Engineer: The target is an ankyrin from Micromonosporaceae: MIDVSGDFEIHLTVEAAAADRTATFAEQHGLKYSHIVLDQALSPTQPMLTLSGRGGREAQAELARRWVRDLRAADLHVRRVKIEATPWSRGVPQTDSEAAADPPERYFEHHVKLLLPDAGGERLAAVTELVLPHHARLSRNARRHRTDGSEERFVTQRCHGVGQPTARARLDNLIAALRGAGHEVAEVEAEYVVSDSALDLDHGWLTSGGRDATPPPATRTA

The starting minibinder is: DDMVKFVFRTDDGRVFEFEYLPEMVEEALEYYKRKYRDELTDEELERFEREFRERYEETMRELRR

Predicted starting complex, target first:
């Protein structure tokens, strides 16, 4: 079985109390910094560092471990390590049989950017219900507010236990449902998650899809 | 191996290397255009897309033999 290699992103989520220090660390080291706002009050906003890398999965895991160590030496405690490959990378499952042979904690993740002209509670609730059958969630906060009064929000879909063509079909179904309900889709991104080492950061926002709902064992929460 | 391999050289001499499954050429192209939009001039982005597609077509001809 060929392991995953190609282009990766590594996301390191740091404890919420350290947001300002994490942003400073990112600037000093040339890392990308962002906040994540989860849709449950029990999971506060979380500062996140992003690295881009190329090579094999194990090399990316080693790079992630080195950054976790360097962050800890700066008194910045990482709560989640997420390693994502592009879906066209070598070793990403291209059939459902290949996906069944891969570690069960891996999954395809899709981000669909919506332009919502009036993000009142009724519209947001309708989108939330529309996307649930597609194993997807609407983000709690707007990503961006536009000058015409509309806002950008992400819908995030997860597809466990399937190959890339099946995951793409599920993405297409989600997009068709959103467009059929009259919503404008501005952008679509797809990733293959090879490692995700935190459970309680996603509690209440997204569940694992279908047959892969078993929690990963890799990382204990604080 | 069945990957498309593509090398892009910027006008100022930087070298970028790409490898992707041919079945996903359009997804890969759109992703890399977004990823490198702030690192390439508009003219370089146009050349990037043209060369990216040319390498893909060359690879597809090679694989059909």
């Amino acid at each position: 079985m060929i392991d995953v290699s190609g282009d990766f992103e590594i996301h390191l989520t740091v404890e919420a109390a350290a947001a300002d220090r994490t942003a400073t660390f990112a600037e000093q080291h040339g890392l990308k910094y962002s906040h994540i706002v989860l849709d449950q009050a029990l999971s506060p906003t979380q500062p996140m560092l992003t690295l881009s890398g190329r090579g094999g999965r194990e090399a990316q895991a080693e790079l992630a471990r080195r950054w976790v160590r360097d962050l800890r030496a700066a008194d910045l405690h990482v709560r989640r390590v997420k390693i994502e490959a592009t879906p066209w990378s070598r070793g990403v499952p291209q059939t459902d049989s290949e996906a069944a042979a891969d570690p069960p904690e891996r999954y395809f993740e899709h981000h669909v950017k919506l332009l919502l002209p009036d993000a009142g509670g009724e519209r947001l609730a309708a989108v939330t219900e529309l996307v649930l059958p597609h194993h997807a969630r609407l983000s709690r906060n707007a990503r961006r507010h536009r000058t015409d009064g509309s806002e950008e929000r992400f819908v995030t879909q997860r597809c466990h236990g399937v190959g890339q063509p099946t995951a793409r079909a599920r993405l297409d179904n989600l997009i068709a449902a959103l467009r059929g309900a009259g919503h404008e889709v501005a952008e679509v991104e797809a990733e293959y998650v090879v490692s995700d080492s935190a459970l309680d950061l996603d509690h209440g926002w997204l569940t694992s899809g279908g047959r892969d709902a078993t929690p990963p064992p890799a990382t204990r929460t604080a | 191996d069945d990957m498309v391999k593509f090398v892009f050289r910027t006008d100022d001499g930087r070298v970028f290397e790409f490898e992707y499954l041919p079945e996903m050429v359009e997804e890969a192209l759109e992703y890399y255009k977004r990823k490198y939009r702030d690192e390439l001039t508009d003219e370089e982005l146009e050349r990037f897309e043209r060369e990216f597609r040319e390498r893909y077509e060359e690879t597809m001809r090679e694989l059909r033999r």

Analyst: Every structure and binding effect discussed here is computed, not measured.

Engineer: The first trial is M3F. Binder M3 sits in a loop, against target R90. What happens?

Analyst: Predicted affinity is higher, and this becomes the current lead. F3 rests on target S89 as well as R90, and binder E19 now also packs against R90. The ring probably covers more of this target loop.

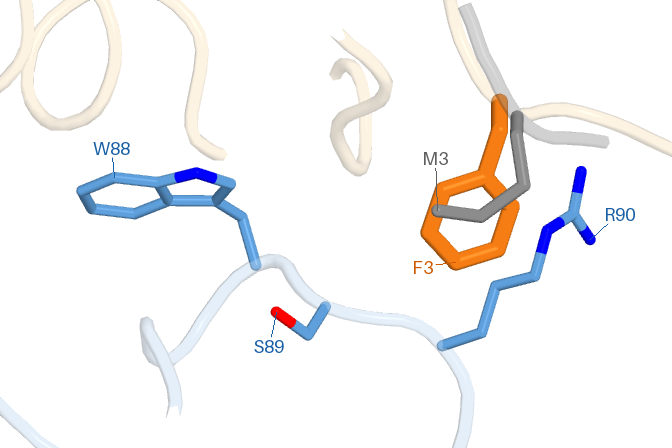
M3F beside target W88, S89 and R90, with the old side chain gray, the new one orange and target residues blue. These views use one predicted model apiece and draw its polar contacts as dashes; a bond that most other predictions lack is treated as absent in the text.

Engineer: What about F3E/E19Q/Y31L? F3 touches target S89 and R90, strand residue E19 forms a salt bridge with R90, and helix residue Y31 lies on target T86 and W88.

Analyst: The calculation strongly disfavors it and finds no reliable pose. Losing two rings and a salt bridge could explain that, but the effects can't be separated.

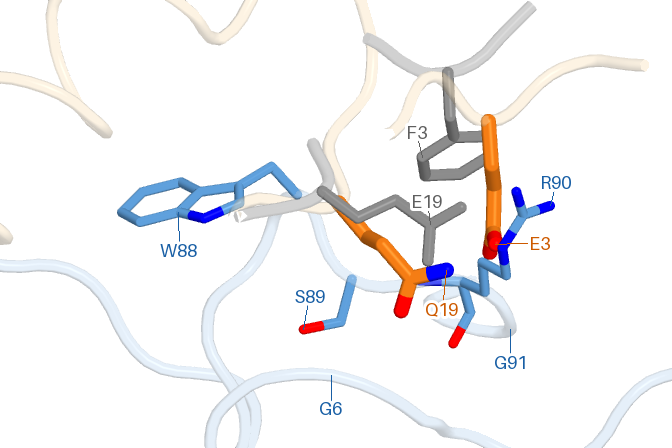
F3E and E19Q laid onto the earlier pose, near target W88, S89 and R90.

Engineer: And F3E/Y20F? Besides changing the loop ring, it removes the hydroxyl from strand residue Y20, which touches target W88.

Analyst: That is far less likely to bind, by the model, with no dependable placement. Its overlap with the previous trial makes F3E a suspect, though neither isolates it.

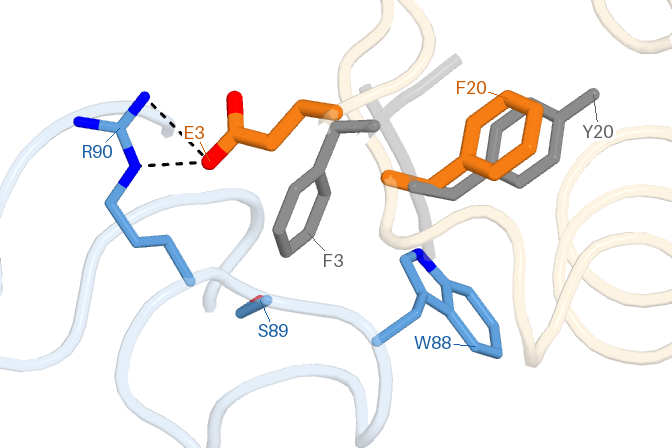
F3E and Y20F near target W88, S89 and R90.

Engineer: A28V enlarges a helix residue resting on target W88. How does it fare?

Analyst: The modelled interaction gets weaker. V28 still touches W88, but binder L21 loses its packing and backbone hydrogen bond there, and binder Y32 loses its hydrogen bond to W88. The extra bulk may shift how the tryptophan sits.

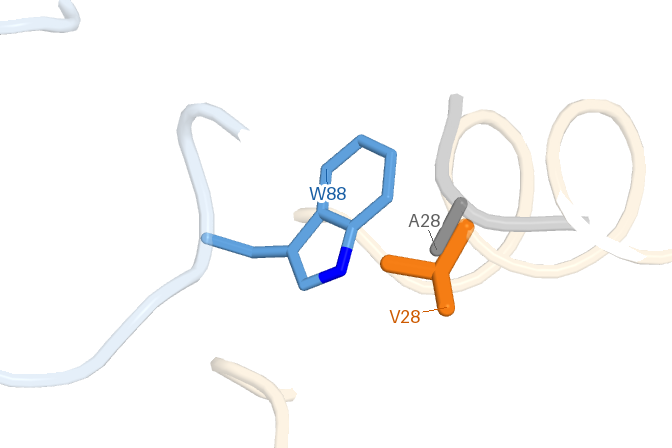
A28V beside target W88.

Engineer: E17W/A28V pairs that swap with one at strand residue E17, which hydrogen-bonds to target R54 through backbone.

Analyst: Predicted affinity is much lower than for the current lead, and no credible pose emerges. The drop exceeds that of A28V alone, suggesting that tryptophan suits position 17 poorly.

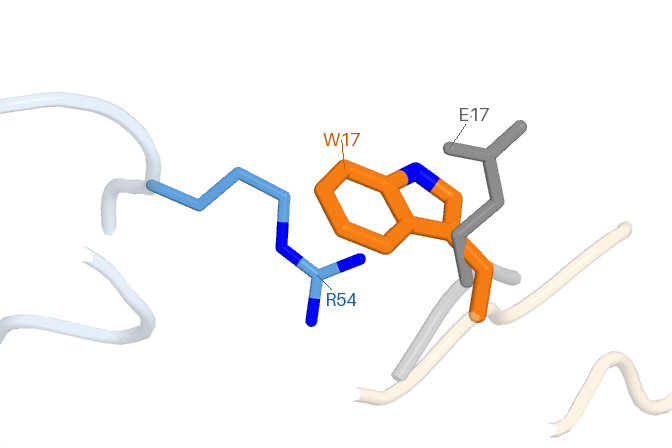
E17W beside target R54.

Engineer: How about E19D/M24F? E19 pairs with target R90, while loop residue M24 nestles against target P87, W88 and Q164.

Analyst: It is disfavored by the calculation. Both new residues keep those contacts, and binder Y31 and K35 gain contacts with target D7, so the contacts don't explain the decline.

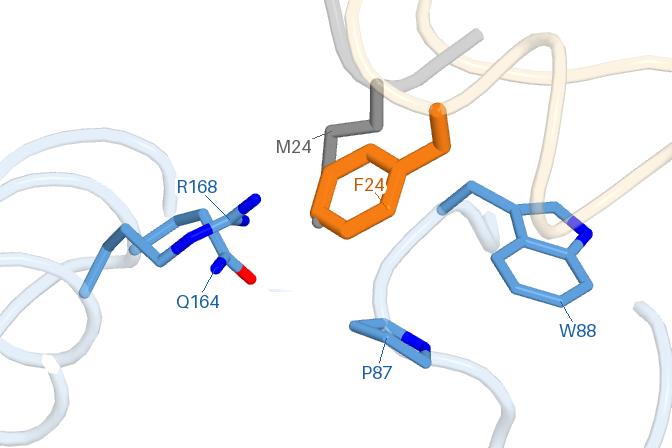
M24F among target P87, W88, Q164 and R168.

Engineer: Take E17D/Y20G/R34Y. E17 meets target R54, Y20 meets target W88, and helix residue R34 forms a salt bridge with target E189.

Analyst: Predicted affinity is lower. D17 gains a salt bridge with R54, but G20 hardly reaches W88, Y34 only grazes target E187 and E189, and binder Y32 loses its hydrogen bond to W88. Those losses plausibly outweigh the gain.

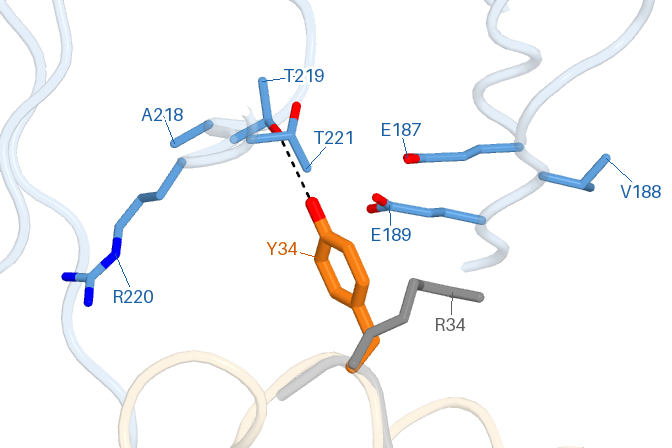
R34Y near target E187, V188 and E189.

Engineer: What of F3W/A28V/Y32K? F3 lies on target S89 and R90, A28 on target W88, and helix residue Y32 packs and hydrogen-bonds with target D7 and W88.

Analyst: The set is predicted to be very damaging, leaving no trustworthy pose. Lysine may be a poor substitute for a ring beside W88, but the other swaps could contribute.

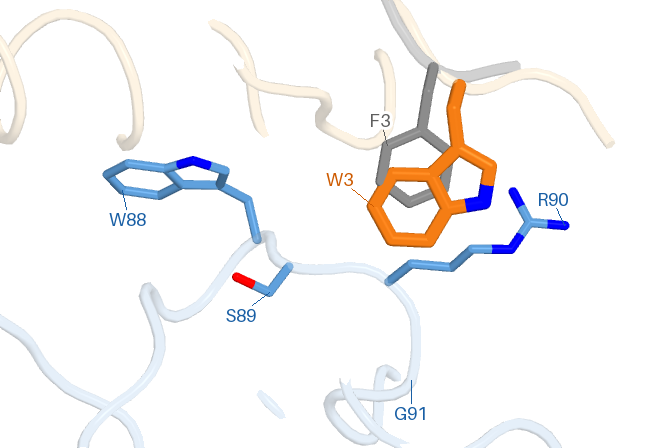
F3W near target W88, S89, R90 and G91.

Engineer: E27M/A28G changes two helix residues touching target W88. E27 also forms a salt bridge with target R168.

Analyst: By the model, binding is far less likely, and the binder's placement is uncertain. Methionine cannot keep the charge pair, and glycine may loosen the helix. Either could matter.

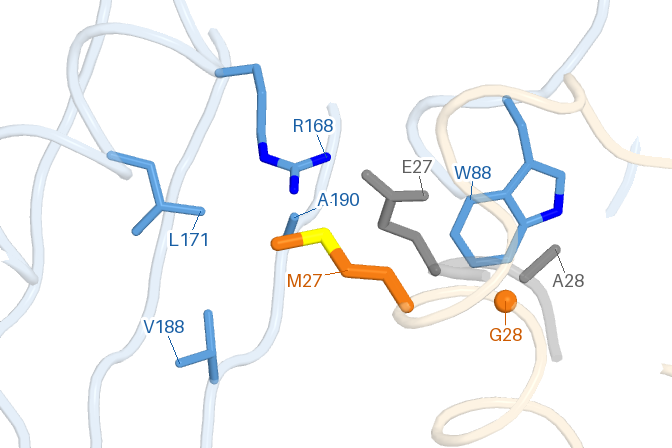
E27M and A28G near target W88, R168 and A190.

Engineer: And M24I alone, where methionine contacts target P87, W88 and Q164?

Analyst: Predicted affinity falls sharply, with no convincing pose. Isoleucine is also hydrophobic, so shape is the likelier problem: it branches right beside the backbone.

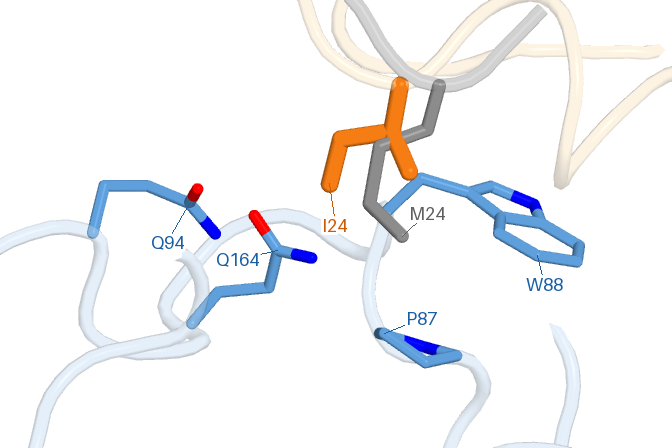
M24I among target P87, W88, Q94 and Q164.

Engineer: M24V puts a smaller side chain at that same spot. What then?

Analyst: It too is strongly disfavored by the calculation and lacks a reliable pose. Valine shares that early branch, which suggests this site needs more reach or less bulk near the backbone.

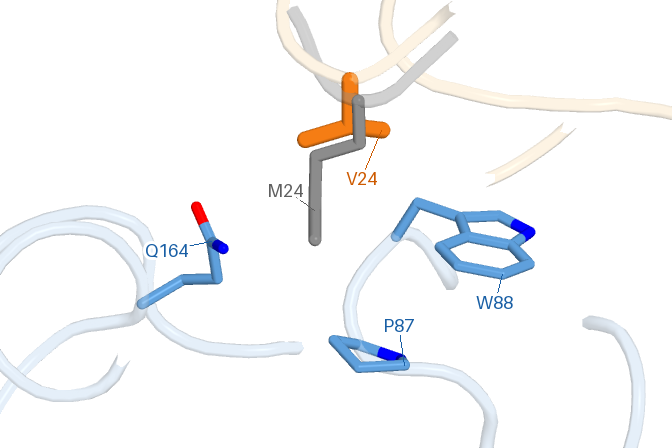
M24V beside target P87, W88 and Q164.

Engineer: Consider E27F/Y32K. Both original residues touch target W88, with E27 also engaging target R168 and Y32 target D7.

Analyst: The modelled interaction gets much weaker, and M3F remains the current lead. With no clear pose, I can only infer that removing the acid, the tyrosine ring or both is costly.

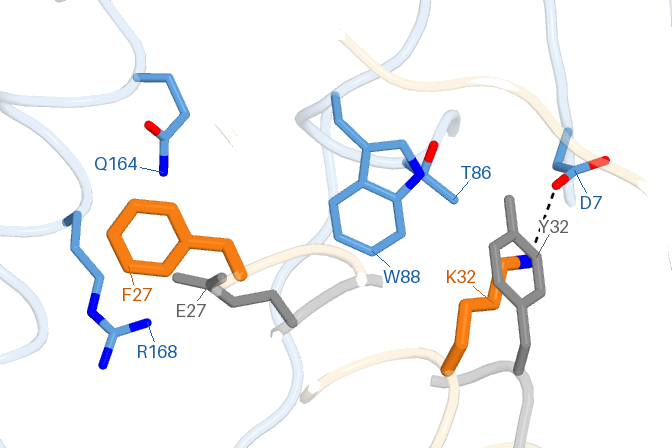
Y32K and E27F near target D7, W88 and R168.

Engineer: F3R/A28V replaces the ring on target S89 and R90, and the alanine on target W88. How does it compare?

Analyst: It is predicted to be advantageous, and both swaps enter the current lead. R3 hydrogen-bonds to the backbone of W88 and lies against R90 despite their like charges. Binder L21 loses its W88 contacts, and binder E19 its packing on R90. Since A28V alone is disfavored, arginine appears responsible, perhaps through that backbone bond.

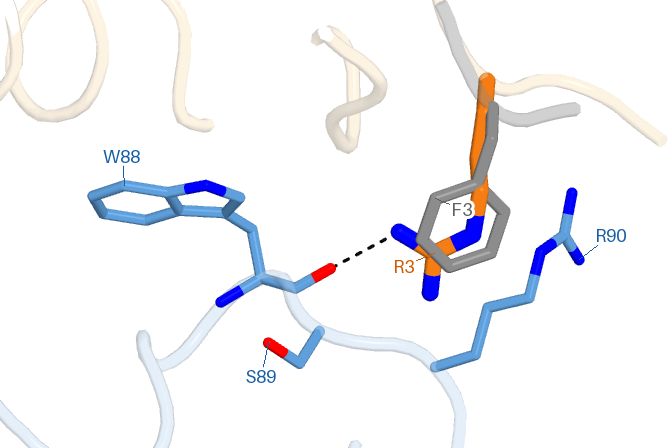
F3R beside target W88, S89 and R90.

Engineer: R3E reverses the charge of that arginine, which contacts target W88 and R90.

Analyst: Predicted affinity is far lower. E3 packs against R90 and bonds to its backbone, and binder L21 touches W88 again, but the W88 backbone bond and binder E19's salt bridge with R90 disappear. An acid beside arginine looks attractive, yet here it may disrupt an existing pairing.

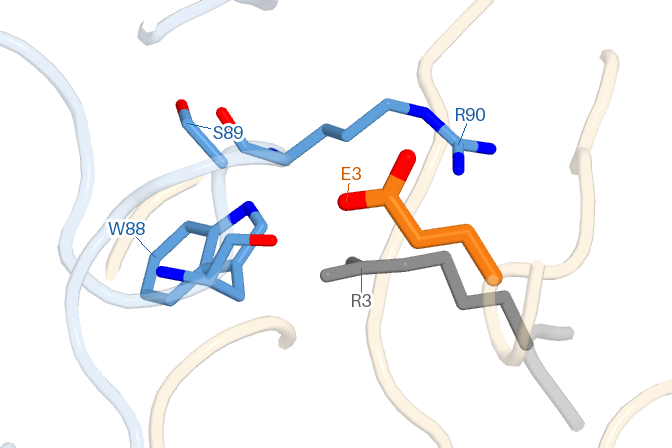
R3E beside target W88, S89 and R90.

Engineer: What about E27W/K35I? E27 engages target W88 and R168, while helix residue K35 only brushes target S52.

Analyst: The calculation disfavors it heavily. W27 lies against target R168, L171 and A190, without the salt bridge or W88 contact, and I35 scarcely reaches target E9. The new packing apparently cannot replace what glutamate supplies, though K35I may share the blame.

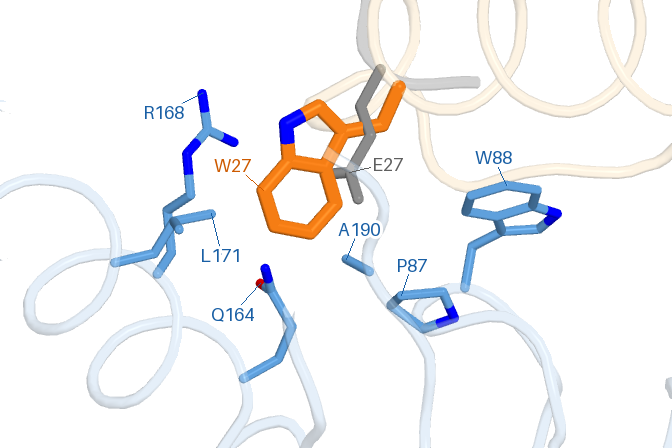
E27W near target W88, R168, L171 and A190.

Engineer: And T10S/M24L/R34K? Strand residue T10 has no lasting target contact, M24 touches target P87, W88 and Q164, and R34 packs and pairs with target E189.

Analyst: The modelled interaction gets stronger, so all three join the current lead. S10 makes no steady contact, L24 keeps methionine's partners, and K34 bridges target E187 and E189. Binder R3 adds a bond to the backbone of target S89, and binder L21 trades target Q94 for W88. Leucine's later branch may fit where isoleucine's doesn't, and the double salt bridge may help, but no swap is isolated.

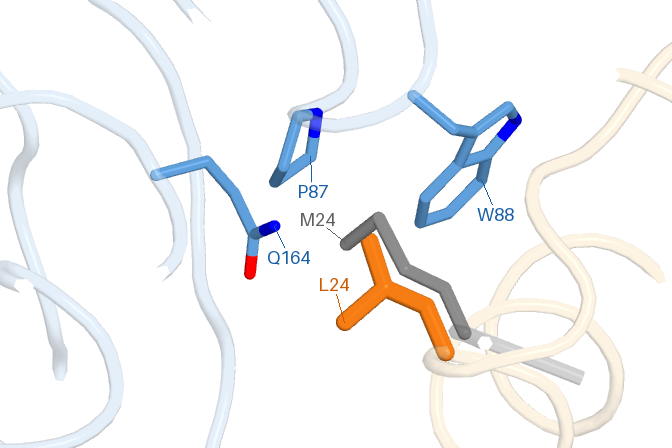
M24L beside target P87, W88 and Q164.

Engineer: How does R3K/E27I do? R3 bonds to the backbone of target W88 and S89, and E27 contacts target W88 and R168.

Analyst: It is much less likely to bind, by the model. K3 barely meets the target loop, and I27 shifts to target V188 and A190. Binder Y32 gains a hydrogen bond to W88, but binder D1 and E19 lose their bridges to target R90, and binder L24 leaves target P87. Losing arginine's forked hydrogen-bonding group, the acid or both may unseat the binder.

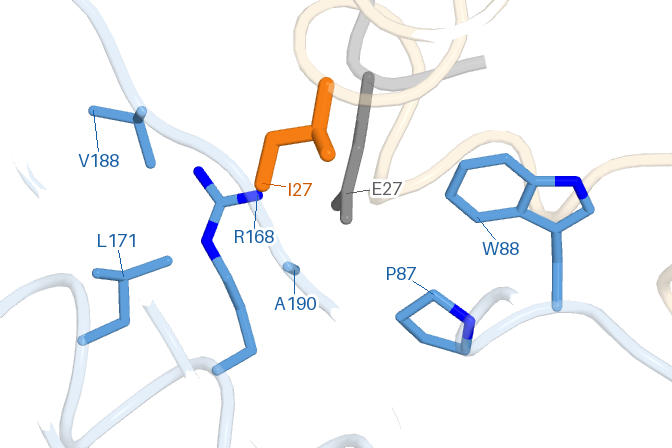
E27I near target W88, R168, V188 and A190.

Engineer: Which design is best overall?

Analyst: The one carrying M3R/T10S/M24L/A28V/R34K, with far higher predicted affinity than the start and a confidently modelled interface: DDRVKFVFRSDDGRVFEFEYLPELVEEVLEYYKKKYRDELTDEELERFEREFRERYEETMRELRR

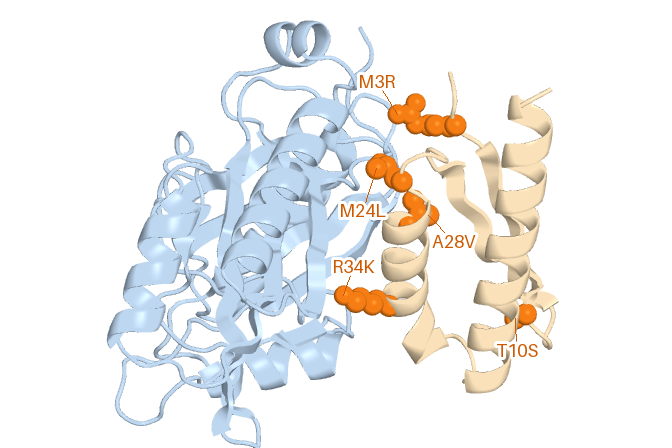
The final complex, with the target pale blue, the binder pale orange and side chains that differ from the start as orange spheres.

Engineer: What does this target want from a binder?

Analyst: The predictions favor surrounding target W88 with binder tyrosines at 20, 31 and 32, leucines at 21 and 24, and a small residue at 28, where valine is carried along without any demonstrated benefit. Around that core, they favor arginine at binder position 3 to bond with the target loop's backbone. They also favor matched charges: binder D1 and E19 with target R90, binder E27 with target R168, and binder K34 with target E187 and E189. Binder E17 adds a backbone bond with target R54, and binder D38 pairs with target K32.

The clearest things to avoid, by the model, are glutamate at 3 and isoleucine or valine at 24. Hydrophobic replacements for binder E27 and loss of the rings at 20, 31 or 32 also look unfavorable, though that evidence comes only from combined swaps.